The target was an archaeal peptidyl-tRNA hydrolase.

Target sequence: MNSADDEIKFVVVVRKDLGMGVGKIAGQVGHACSTVVWENPDRVANWFKYGNQKKAILKVQSESELIEIIKKAQAYGIITTIIRDAGKTQIEPNTMTCCGFGPDYSTKLDRLTGHLKLL

Starting antibody Fv, numbered sequentially along each chain: VH: DVQLVESGGGLVQPGGSRKLSCAASGFTSNNGAMHWVRQAPEKGLEWVAYITPQQGNTYYADTVKGRFTISRDNPKNTLFLQMTSLRSEDTAMYYCAREGEAGDSGLYVILVWGAGTTVTVSS VL: DIQLTQSPASLAVSLGQRVTISCRASESVESFGVNLLQWYQQKPGQPPKLLIYAASNLESGVPARFSGSGSGTDFSLNIHPVEEDDIAMYFCQQMLRAPLTFGGGTKLEIK

Computed backbone of the complex, before any changes:
């Protein structure tokens, strides 16, 4: 009954600069989703119950751009879930590939990430 | 240096329509969401609507939902409020406002305001 | 909807005195230790101007005689010493979730 327009969603910001294929991106986003549920069961309850697990997948073109958003998330009181992958070939081990933000109110997340483009 | 200028206000009959515009200039980035906030004569501030800069997600106050539409034209740096089914209760000064970073905090809040444009709904 | 109740609705004080304006939210506006509550000043004939963000932080260019405090549901704006330039309406505002809401306002006058 509170804000009918303010849906609960989870935002994942993906590093497009890494050139990951679609299957790899899907796997990394899946990691973000499973990790936030595992680590934050109380916080995700409303996302499941009322938010229908709504997700938005956005992109950035550099690690520094993603790190800046992660640092700013603290100012909004938004949970971050950093996903790193162990590169296999030329990619350094423990490379940050994406980060999840929330789950949280959409208007709040949009103030943090609303300037980014969809993947 | 930064500026928001509203236009399109005026007198309108109940049930009528009106479209407000807000021209933005002097901003170095397009990262801030934009809002309409209104203030009835001798009353407080009422948030009306908000739109995100890139994705175009929109949010409305319950009092205007279904009657008002916020939109933006990013190439022209212009914000709009299309109002329909106007009521006497919609009589107000309408402010255009833009979010910006408060201090060096990383938090975006409503920061820059225009001077407003008045809509009067009267028979 | 998160309702913000300000008190008093108006007051008149002498120059140099201390003013405290209260803002009470119908539910907590705190998110992980961050109170998403702002204070705005609106001088006669002007648009609002940001004074305080996140309950207690002073915006750039705002005089140090303004301060904010509180958390969760109870917040205060303090002005000391009051100066003639402070004649204005004052509004609290929450940005935890839509609909975004303002308090009803407090009118400050000088005796």
């Amino acid at each position: 009954m509170n804000s009918a327009d303010d849906e609960i969603k989870f935002v994942v910001v993906v590093r497009k600069d890494l050139g990951m294929g679609v299957g790899k991106i899907a796997g990394q986003v899946g990691h973000a989703c499973s990790t936030v549920v595992w680590e934050n069961p109380d916080r995700v309850a409303n996302w499941f119950k009322y938010g229908n697990q709504k997700k938005a997948i956005l992109k950035v073109q550099s690690e520094s751009e993603l790190i800046e958003i992660i640092k700013k998330a603290q100012a909004y009181g938004i949970i971050t879930t950093i996903i790193r992958d162990a590169g296999k070939t030329q990619i350094e081990p423990n490379t940050m590939t994406c980060c999840g933000f929330g789950p949280d109110y959409s208007t709040k997340l949009d103030r943090l990430t609303g300037h980014l483009k969809l993947l | 240096d930064v500026q928001l200028v509203e236009s399109g206000g005026g007198l309108v009959q109940p049930g009528g329509s009106r479209k407000l515009s807000c021209a933005a200039s002097g901003f170095t980035s397009n990262n801030g969401a934009m809002h309409w906030v209104r203030q009835a004569p001798e009353k407080g501030l009422e948030w009306v609507a908000y739109i995100t800069p890139q994705q175009g997600n929109t949010y409305y106050a319950d009092t205007v939902k279904g009657r008002f539409t916020i939109s933006r034209d990013n190439p022209k740096n212009t914000l709009f409020l299309q109002m329909t089914s106007l009521r006497s209760e919609d009589t107000a000064m309408y402010y255009c406002a833009r979010e910006g970073e408060a201090g060096d905090s990383g938090l975006y809040v409503i920061l820059v305001w225009g001077a407003g444009t008045t809509v009067t709904v009267s028979s | 909807d998160i309702q913000l109740t300000q008190s008093p609705a108006s007051l008149a004080v002498s120059l140099g005195q201390r003013v405290t304006i209260s803002c009470r939210a119908s539910e907590s506006v705190e998110s992980f230790g961050v109170n998403l509550l702002q204070w705005y000043q609106q001088k006669p004939g002007q648009p609002p101007k940001l004074l305080i963000y996140a309950a207690s932080n002073l915006e750039s260019g705002v005089p140090a005689r303004f301060s904010g405090s509180g958390s969760g549901t109870d917040f205060s704006l303090n002005i000391h010493p009051v100066e003639e330039d402070d004649i204005a309406m004052y509004f609290c505002q929450q940005m935890l979730r839509a609909p975004l809401t303002f308090g009803g306002g407090t009118k400050l006058e000088i005796k």

All structures and outcomes described here were predicted by computer, and none was checked in the laboratory.

The first trial made the replacement light E27L in CDR-L1, where the glutamate had no consistent contact with the target. The variant scored level with the starting design and was not kept. The leucine found no steady partner either, which probably explained why exchanging a charged side chain for a hydrophobic one mattered so little.

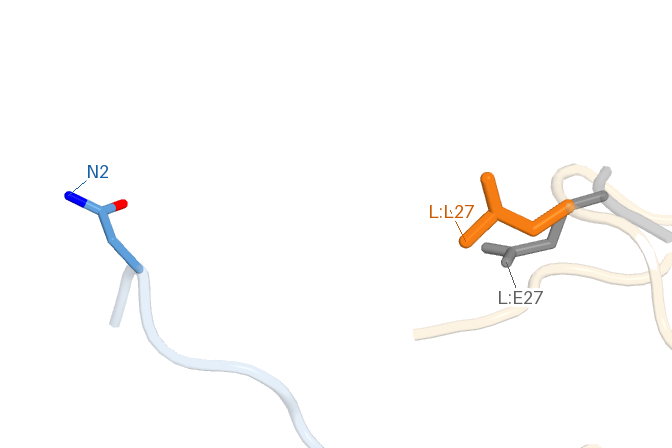
Light E27L near target N2, with the old side chain in gray, the new one in orange and target residues in blue. Each close-up shows one of several predicted models, with close polar atoms joined by dashes; the text counts only contacts that most of the models share.

Trial 2 introduced heavy E99Q in CDR-H3, at a glutamate that lay against target R111. Predicted affinity fell sharply, and the variant could not be placed on the target with confidence. Glutamine has nearly the shape of glutamate but no charge, so the result suggested that a negative charge beside the arginine was important.

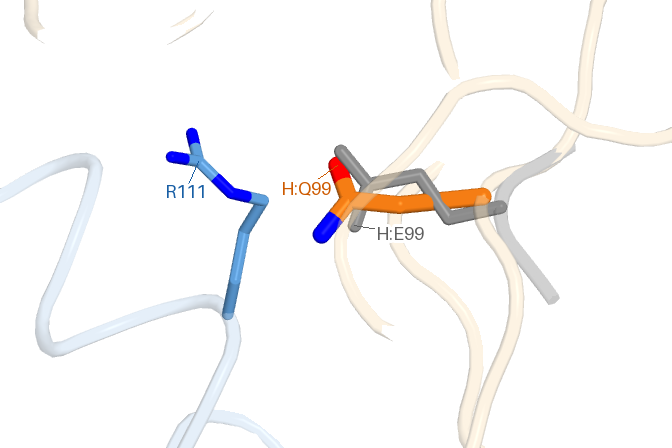
Heavy E99Q and target R111, with the variant laid onto the earlier design's pose.

In trial 3, heavy Y108L replaced a CDR-H3 tyrosine whose backbone hydrogen-bonded to target Y76. The modelled interaction was about as strong as before. The leucine kept that bond and added a backbone bond to target R111, while heavy Y59 and K65 lost their contacts with target D5. Because this position worked through its main chain, the aromatic ring appeared dispensable.

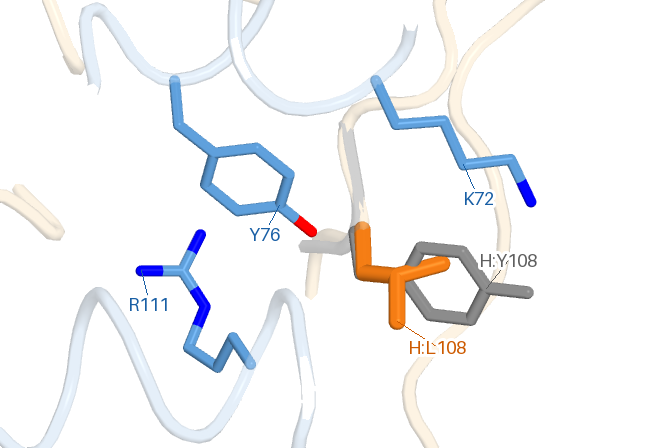
Heavy Y108L with target K72, Y76 and R111.

Trial 4 tested light M95D in CDR-L3, where the methionine rested against target R111 and made a backbone hydrogen bond to it. The variant scored below the starting design. The aspartate preserved both contacts and added a salt bridge to the arginine, but light S31 lost its bond to target G77 and light F32 parted from target I79. The new ion pair may not have repaid the disturbance to CDR-L1 and the cost of stripping water from a carboxylate.

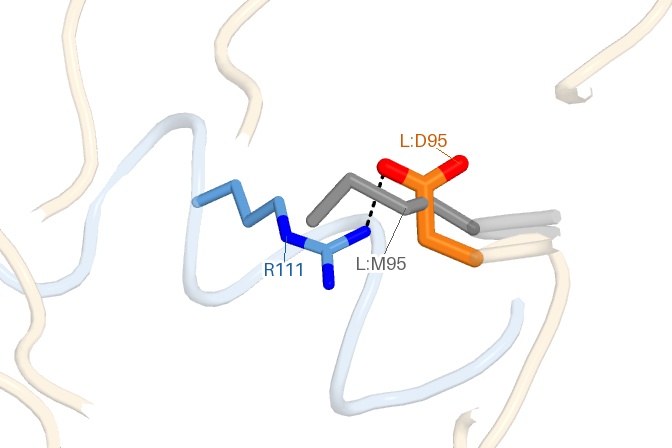
Light M95D beside target R111.

Trial 5 made heavy P53L, at a CDR-H2 proline that sat against target G114 and H115. Predicted affinity was essentially unchanged. The leucine had no lasting contact, and its neighbours lost hydrogen bonds to the backbone of target T113 and G114. A new backbone bond from heavy G106 to target Y76 may have offset these losses.

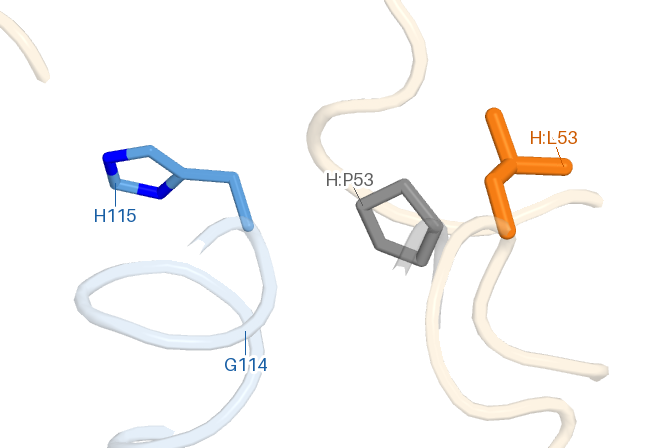
Heavy P53L with target G114 and H115.

In trial 6, heavy N57K replaced a CDR-H2 asparagine that touched and hydrogen-bonded to target D110. The modelled interaction got weaker. Instead of pairing with the aspartate, the lysine ended up near target K9 and K54. Loss of the hydrogen bond and repulsion between like charges were the likely causes: a long charged side chain responds to its whole neighbourhood.

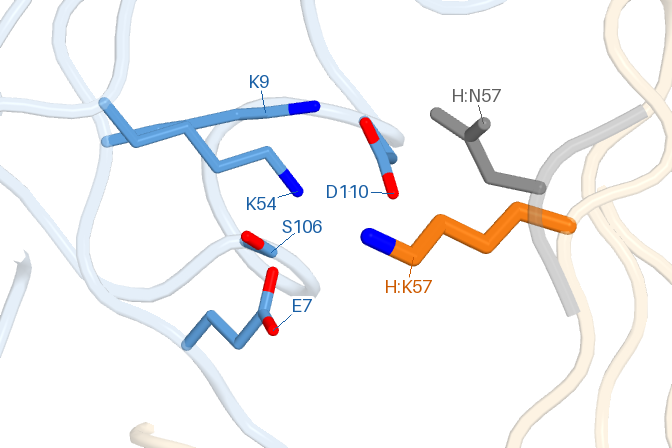
Heavy N57K among target E7, K9, K54, S106 and D110.

Trial 7 combined heavy P53Y + light R97Y. The proline had contacted target G114 and H115, and the CDR-L3 arginine had lain against target D6 and Y105. The pair scored below the starting design. Light Y97 kept both partners, whereas heavy Y53 only grazed target G114. Poorer packing in CDR-H2 or the removal of a positive charge near target D6 could have been responsible, but the trial did not separate them.

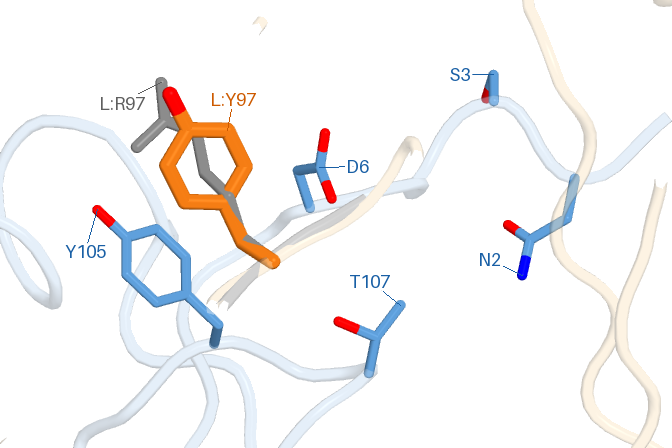
Light R97Y with target N2, S3, D6, Y105 and T107.

Trial 8 paired heavy P53S + light L96M, changing the same proline and a CDR-L3 leucine that leaned on target Y105. Predicted affinity stayed about the same. The methionine maintained the contact with the tyrosine, as might be expected of another hydrophobic side chain. The serine only brushed target G114 and H115, again suggesting that the proline's packing was not essential.

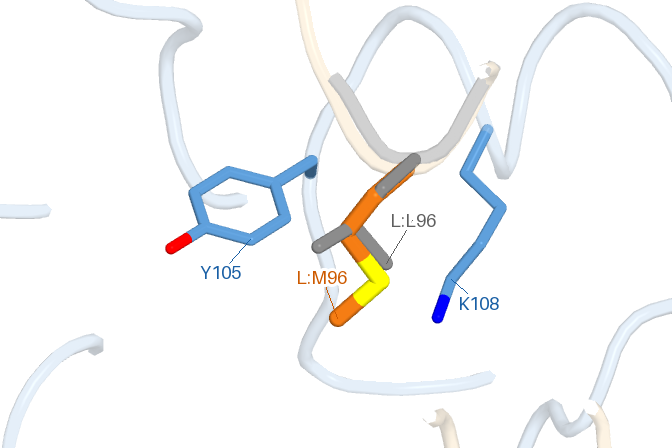
Light L96M with target Y105 and K108.

Trial 9 introduced heavy G106L at a CDR-H3 glycine that had only glancing contact with target K72, A75 and Y76. Predicted affinity fell. The leucine settled against target K71, K72 and A75, but light V34 lost its contacts with target A75 and G77, and light S31 lost its bond to the latter. The added bulk seemed to gain contacts for one loop at the expense of another.

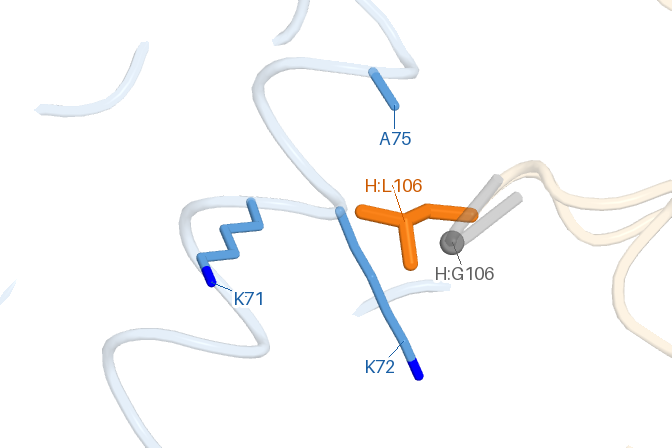
Heavy G106L with target K71, K72 and A75.

Trial 10 made heavy Q54E in CDR-H2. The glutamine had formed a backbone-to-backbone hydrogen bond with target G114 and lain along H115, L116 and K117 in the same target loop. The variant scored above the starting design and became the best design so far. The glutamate retained all these contacts and added a salt bridge to target K117. At this stage, the gain probably came from adding a complementary charge without altering a shape that already fitted.

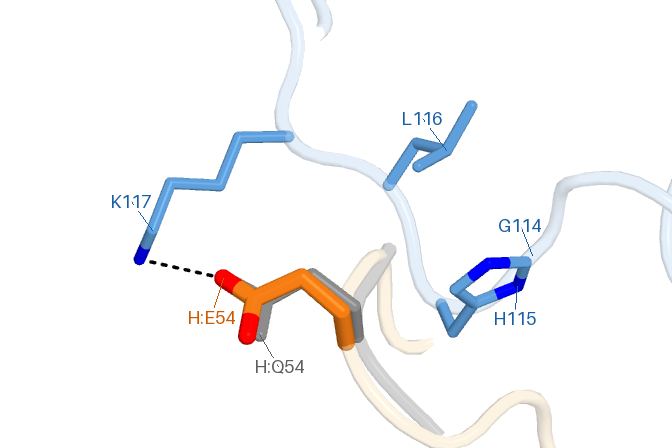
Heavy Q54E with target G114, H115, L116 and K117.

With heavy E54 carried forward, trial 11 tested heavy G106R at the glycine that skimmed target K72, A75 and Y76. The modelled interaction got much weaker. The arginine scarcely reached target Y76, the backbone bonds from CDR-H3 to that tyrosine were rearranged, and heavy E54 lost its salt bridge. Taken with the leucine result, this suggested that the position tolerated bulk poorly, and a positive charge near target K71 and K72 may have added to the penalty.

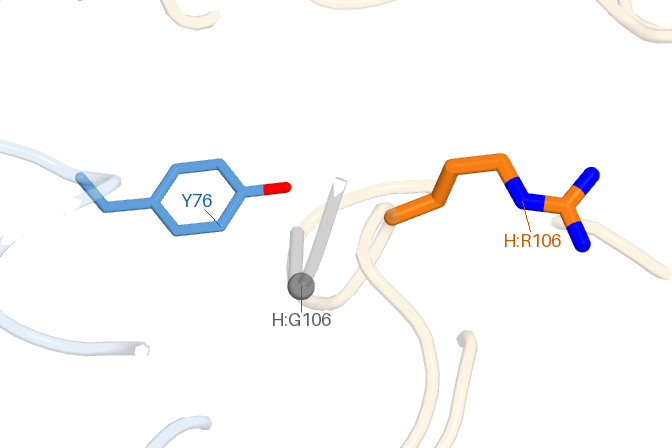
Heavy G106R and target Y76, with the old binder laid onto the new pose.

Trial 12 combined heavy Y108P + light M95I. In the best design so far, the tyrosine made backbone hydrogen bonds to target Y76 and R111, and the methionine rested against that arginine. Predicted affinity rose, and both replacements were kept. Each new residue packed against both target residues, with backbone bonds from heavy P108 to target R111 and from light I95 to target Y76. Heavy E101 also gained a salt bridge to target K72, although CDR-L3 lost contacts with target D6. Proline and the branched isoleucine may have formed a snugger, less flexible surface, but neither could be credited alone.

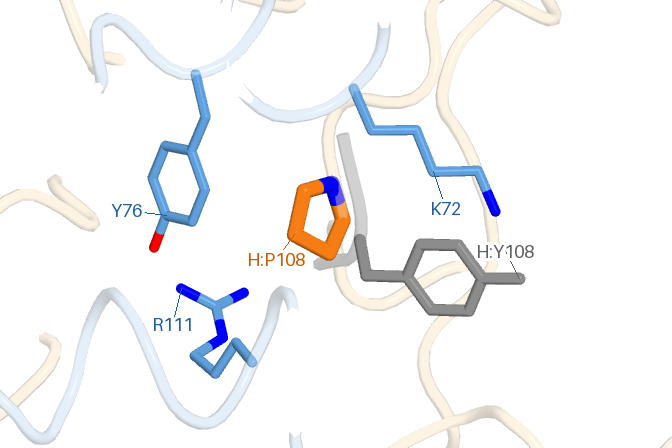
Heavy Y108P with target K72, Y76 and R111.

In trial 13, heavy E99D shortened the glutamate that by then both touched target R111 and formed a salt bridge with it. The modelled interaction got stronger, and the replacement was carried forward. The aspartate kept the salt bridge without the packing, while heavy D104 gained a backbone bond to target K71 and heavy L107 regained contact with target A75. Set beside the glutamine result, this pointed to charge as the essential feature, with the shorter side chain perhaps letting CDR-H3 settle more favorably.

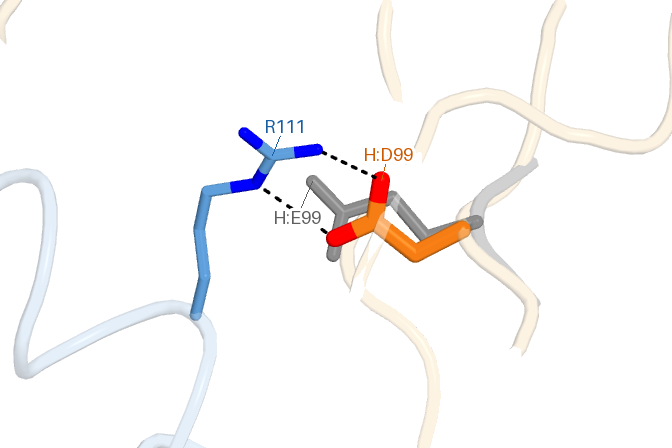
Heavy E99D beside target R111.

Trial 14 tested heavy Y50M + heavy E54M in CDR-H2. The tyrosine had hydrogen-bonded to the backbone of target T107 and contacted target T107, D110 and R111. The glutamate still lay along target G114 to K117, though it no longer formed a salt bridge. The variant scored about level with the best design so far and was not adopted. Heavy M50 touched only target R111, while heavy M54 kept the backbone bond to target G114 and contacts with target H115 and K117. A new bond from heavy Y59 to the backbone of target S106 may have made up for some of the losses.

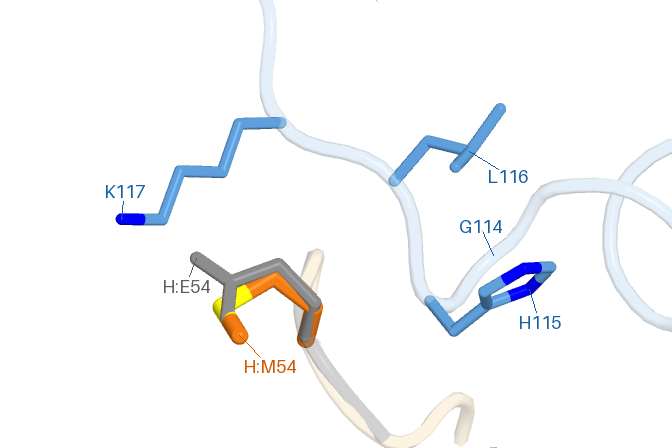
Heavy E54M with target G114, H115, L116 and K117.

Trial 15 made heavy I110L at a CDR-H3 isoleucine on the fringe of target R111. Predicted affinity held steady, and the isoleucine was retained. The leucine made the same marginal contact, so exchanging one isomer for the other apparently changed little at the interface.

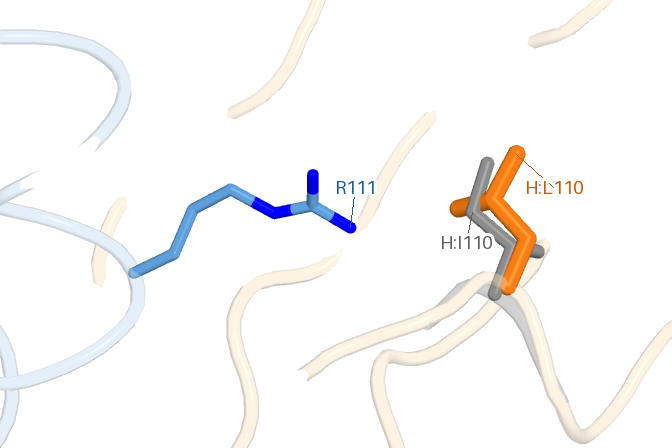
Heavy I110L near target R111.

Trial 16 combined heavy E54G + light I95D. The glutamate had a backbone bond to target G114 and lay against target H115, L116 and K117, while the isoleucine touched and hydrogen-bonded to target Y76. The pair scored below the best design so far. The glycine kept only the backbone bond, and the aspartate gave up target Y76 for a salt bridge with target R111. Either loss of packing could have contributed, although aspartate at light position 95 had already been unfavorable on its own.

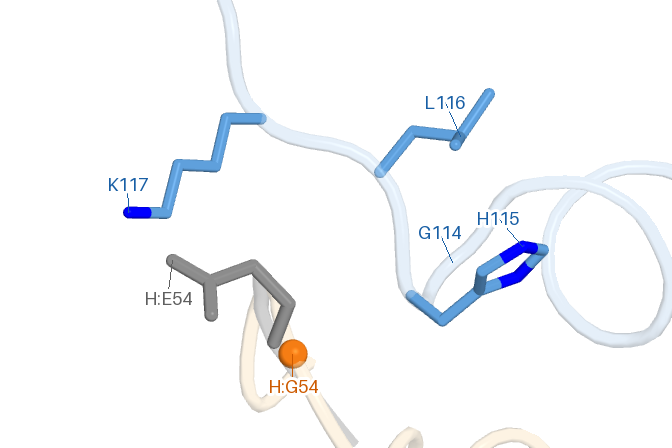
Heavy E54G with target G114, H115, L116 and K117.

The best design overall came from trial 13 and carried heavy Q54E + heavy E99D + heavy Y108P + light M95I. It scored far above the starting design, and its interface was predicted with confidence.

Final sequence: VH: DVQLVESGGGLVQPGGSRKLSCAASGFTSNNGAMHWVRQAPEKGLEWVAYITPEQGNTYYADTVKGRFTISRDNPKNTLFLQMTSLRSEDTAMYYCARDGEAGDSGLPVILVWGAGTTVTVSS VL: DIQLTQSPASLAVSLGQRVTISCRASESVESFGVNLLQWYQQKPGQPPKLLIYAASNLESGVPARFSGSGSGTDFSLNIHPVEEDDIAMYFCQQILRAPLTFGGGTKLEIK

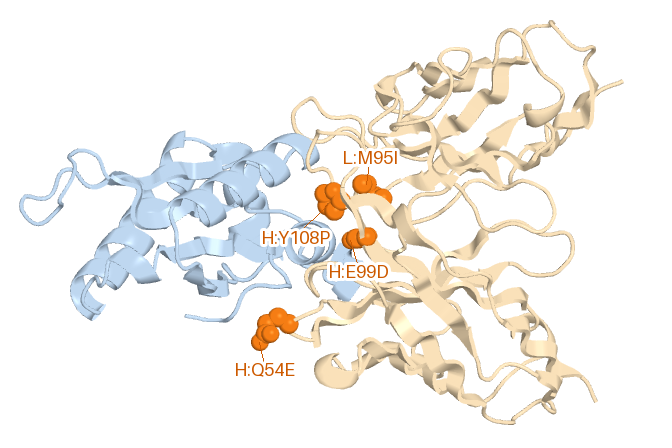
The whole final complex, with the target in pale blue, the binder in pale orange and the side chains that differ from the start as orange spheres.

Against this target, the predictions favored a binder fitted closely around target R111 and Y76. Heavy position 99 needed a negative charge facing the arginine, with aspartate preferred to glutamate. Proline at heavy 108 and isoleucine at light 95, favored as a pair, supplied compact nonpolar packing nearby. Light S31, F32 and V34 covered the surface around target G77, and heavy E101 paired with target K72, though these positions were never varied.

CDR-H2 carried the other main part of the interface, from target T107 to K117. Asparagine at heavy 57 provided a short, neutral hydrogen-bond partner for target D110. Heavy 54 appeared best served by a side chain long enough to lie along the target loop; glutamate improved on glutamine, although methionine was tolerated in a double replacement.

The predictions argued against neutralizing heavy 99, placing lysine at heavy 57, putting a bulky residue in place of heavy G106, or introducing aspartate at light 95. An added salt bridge or hydrophobic contact did not ensure a higher predicted affinity when neighbouring loops lost their own contacts in the exchange.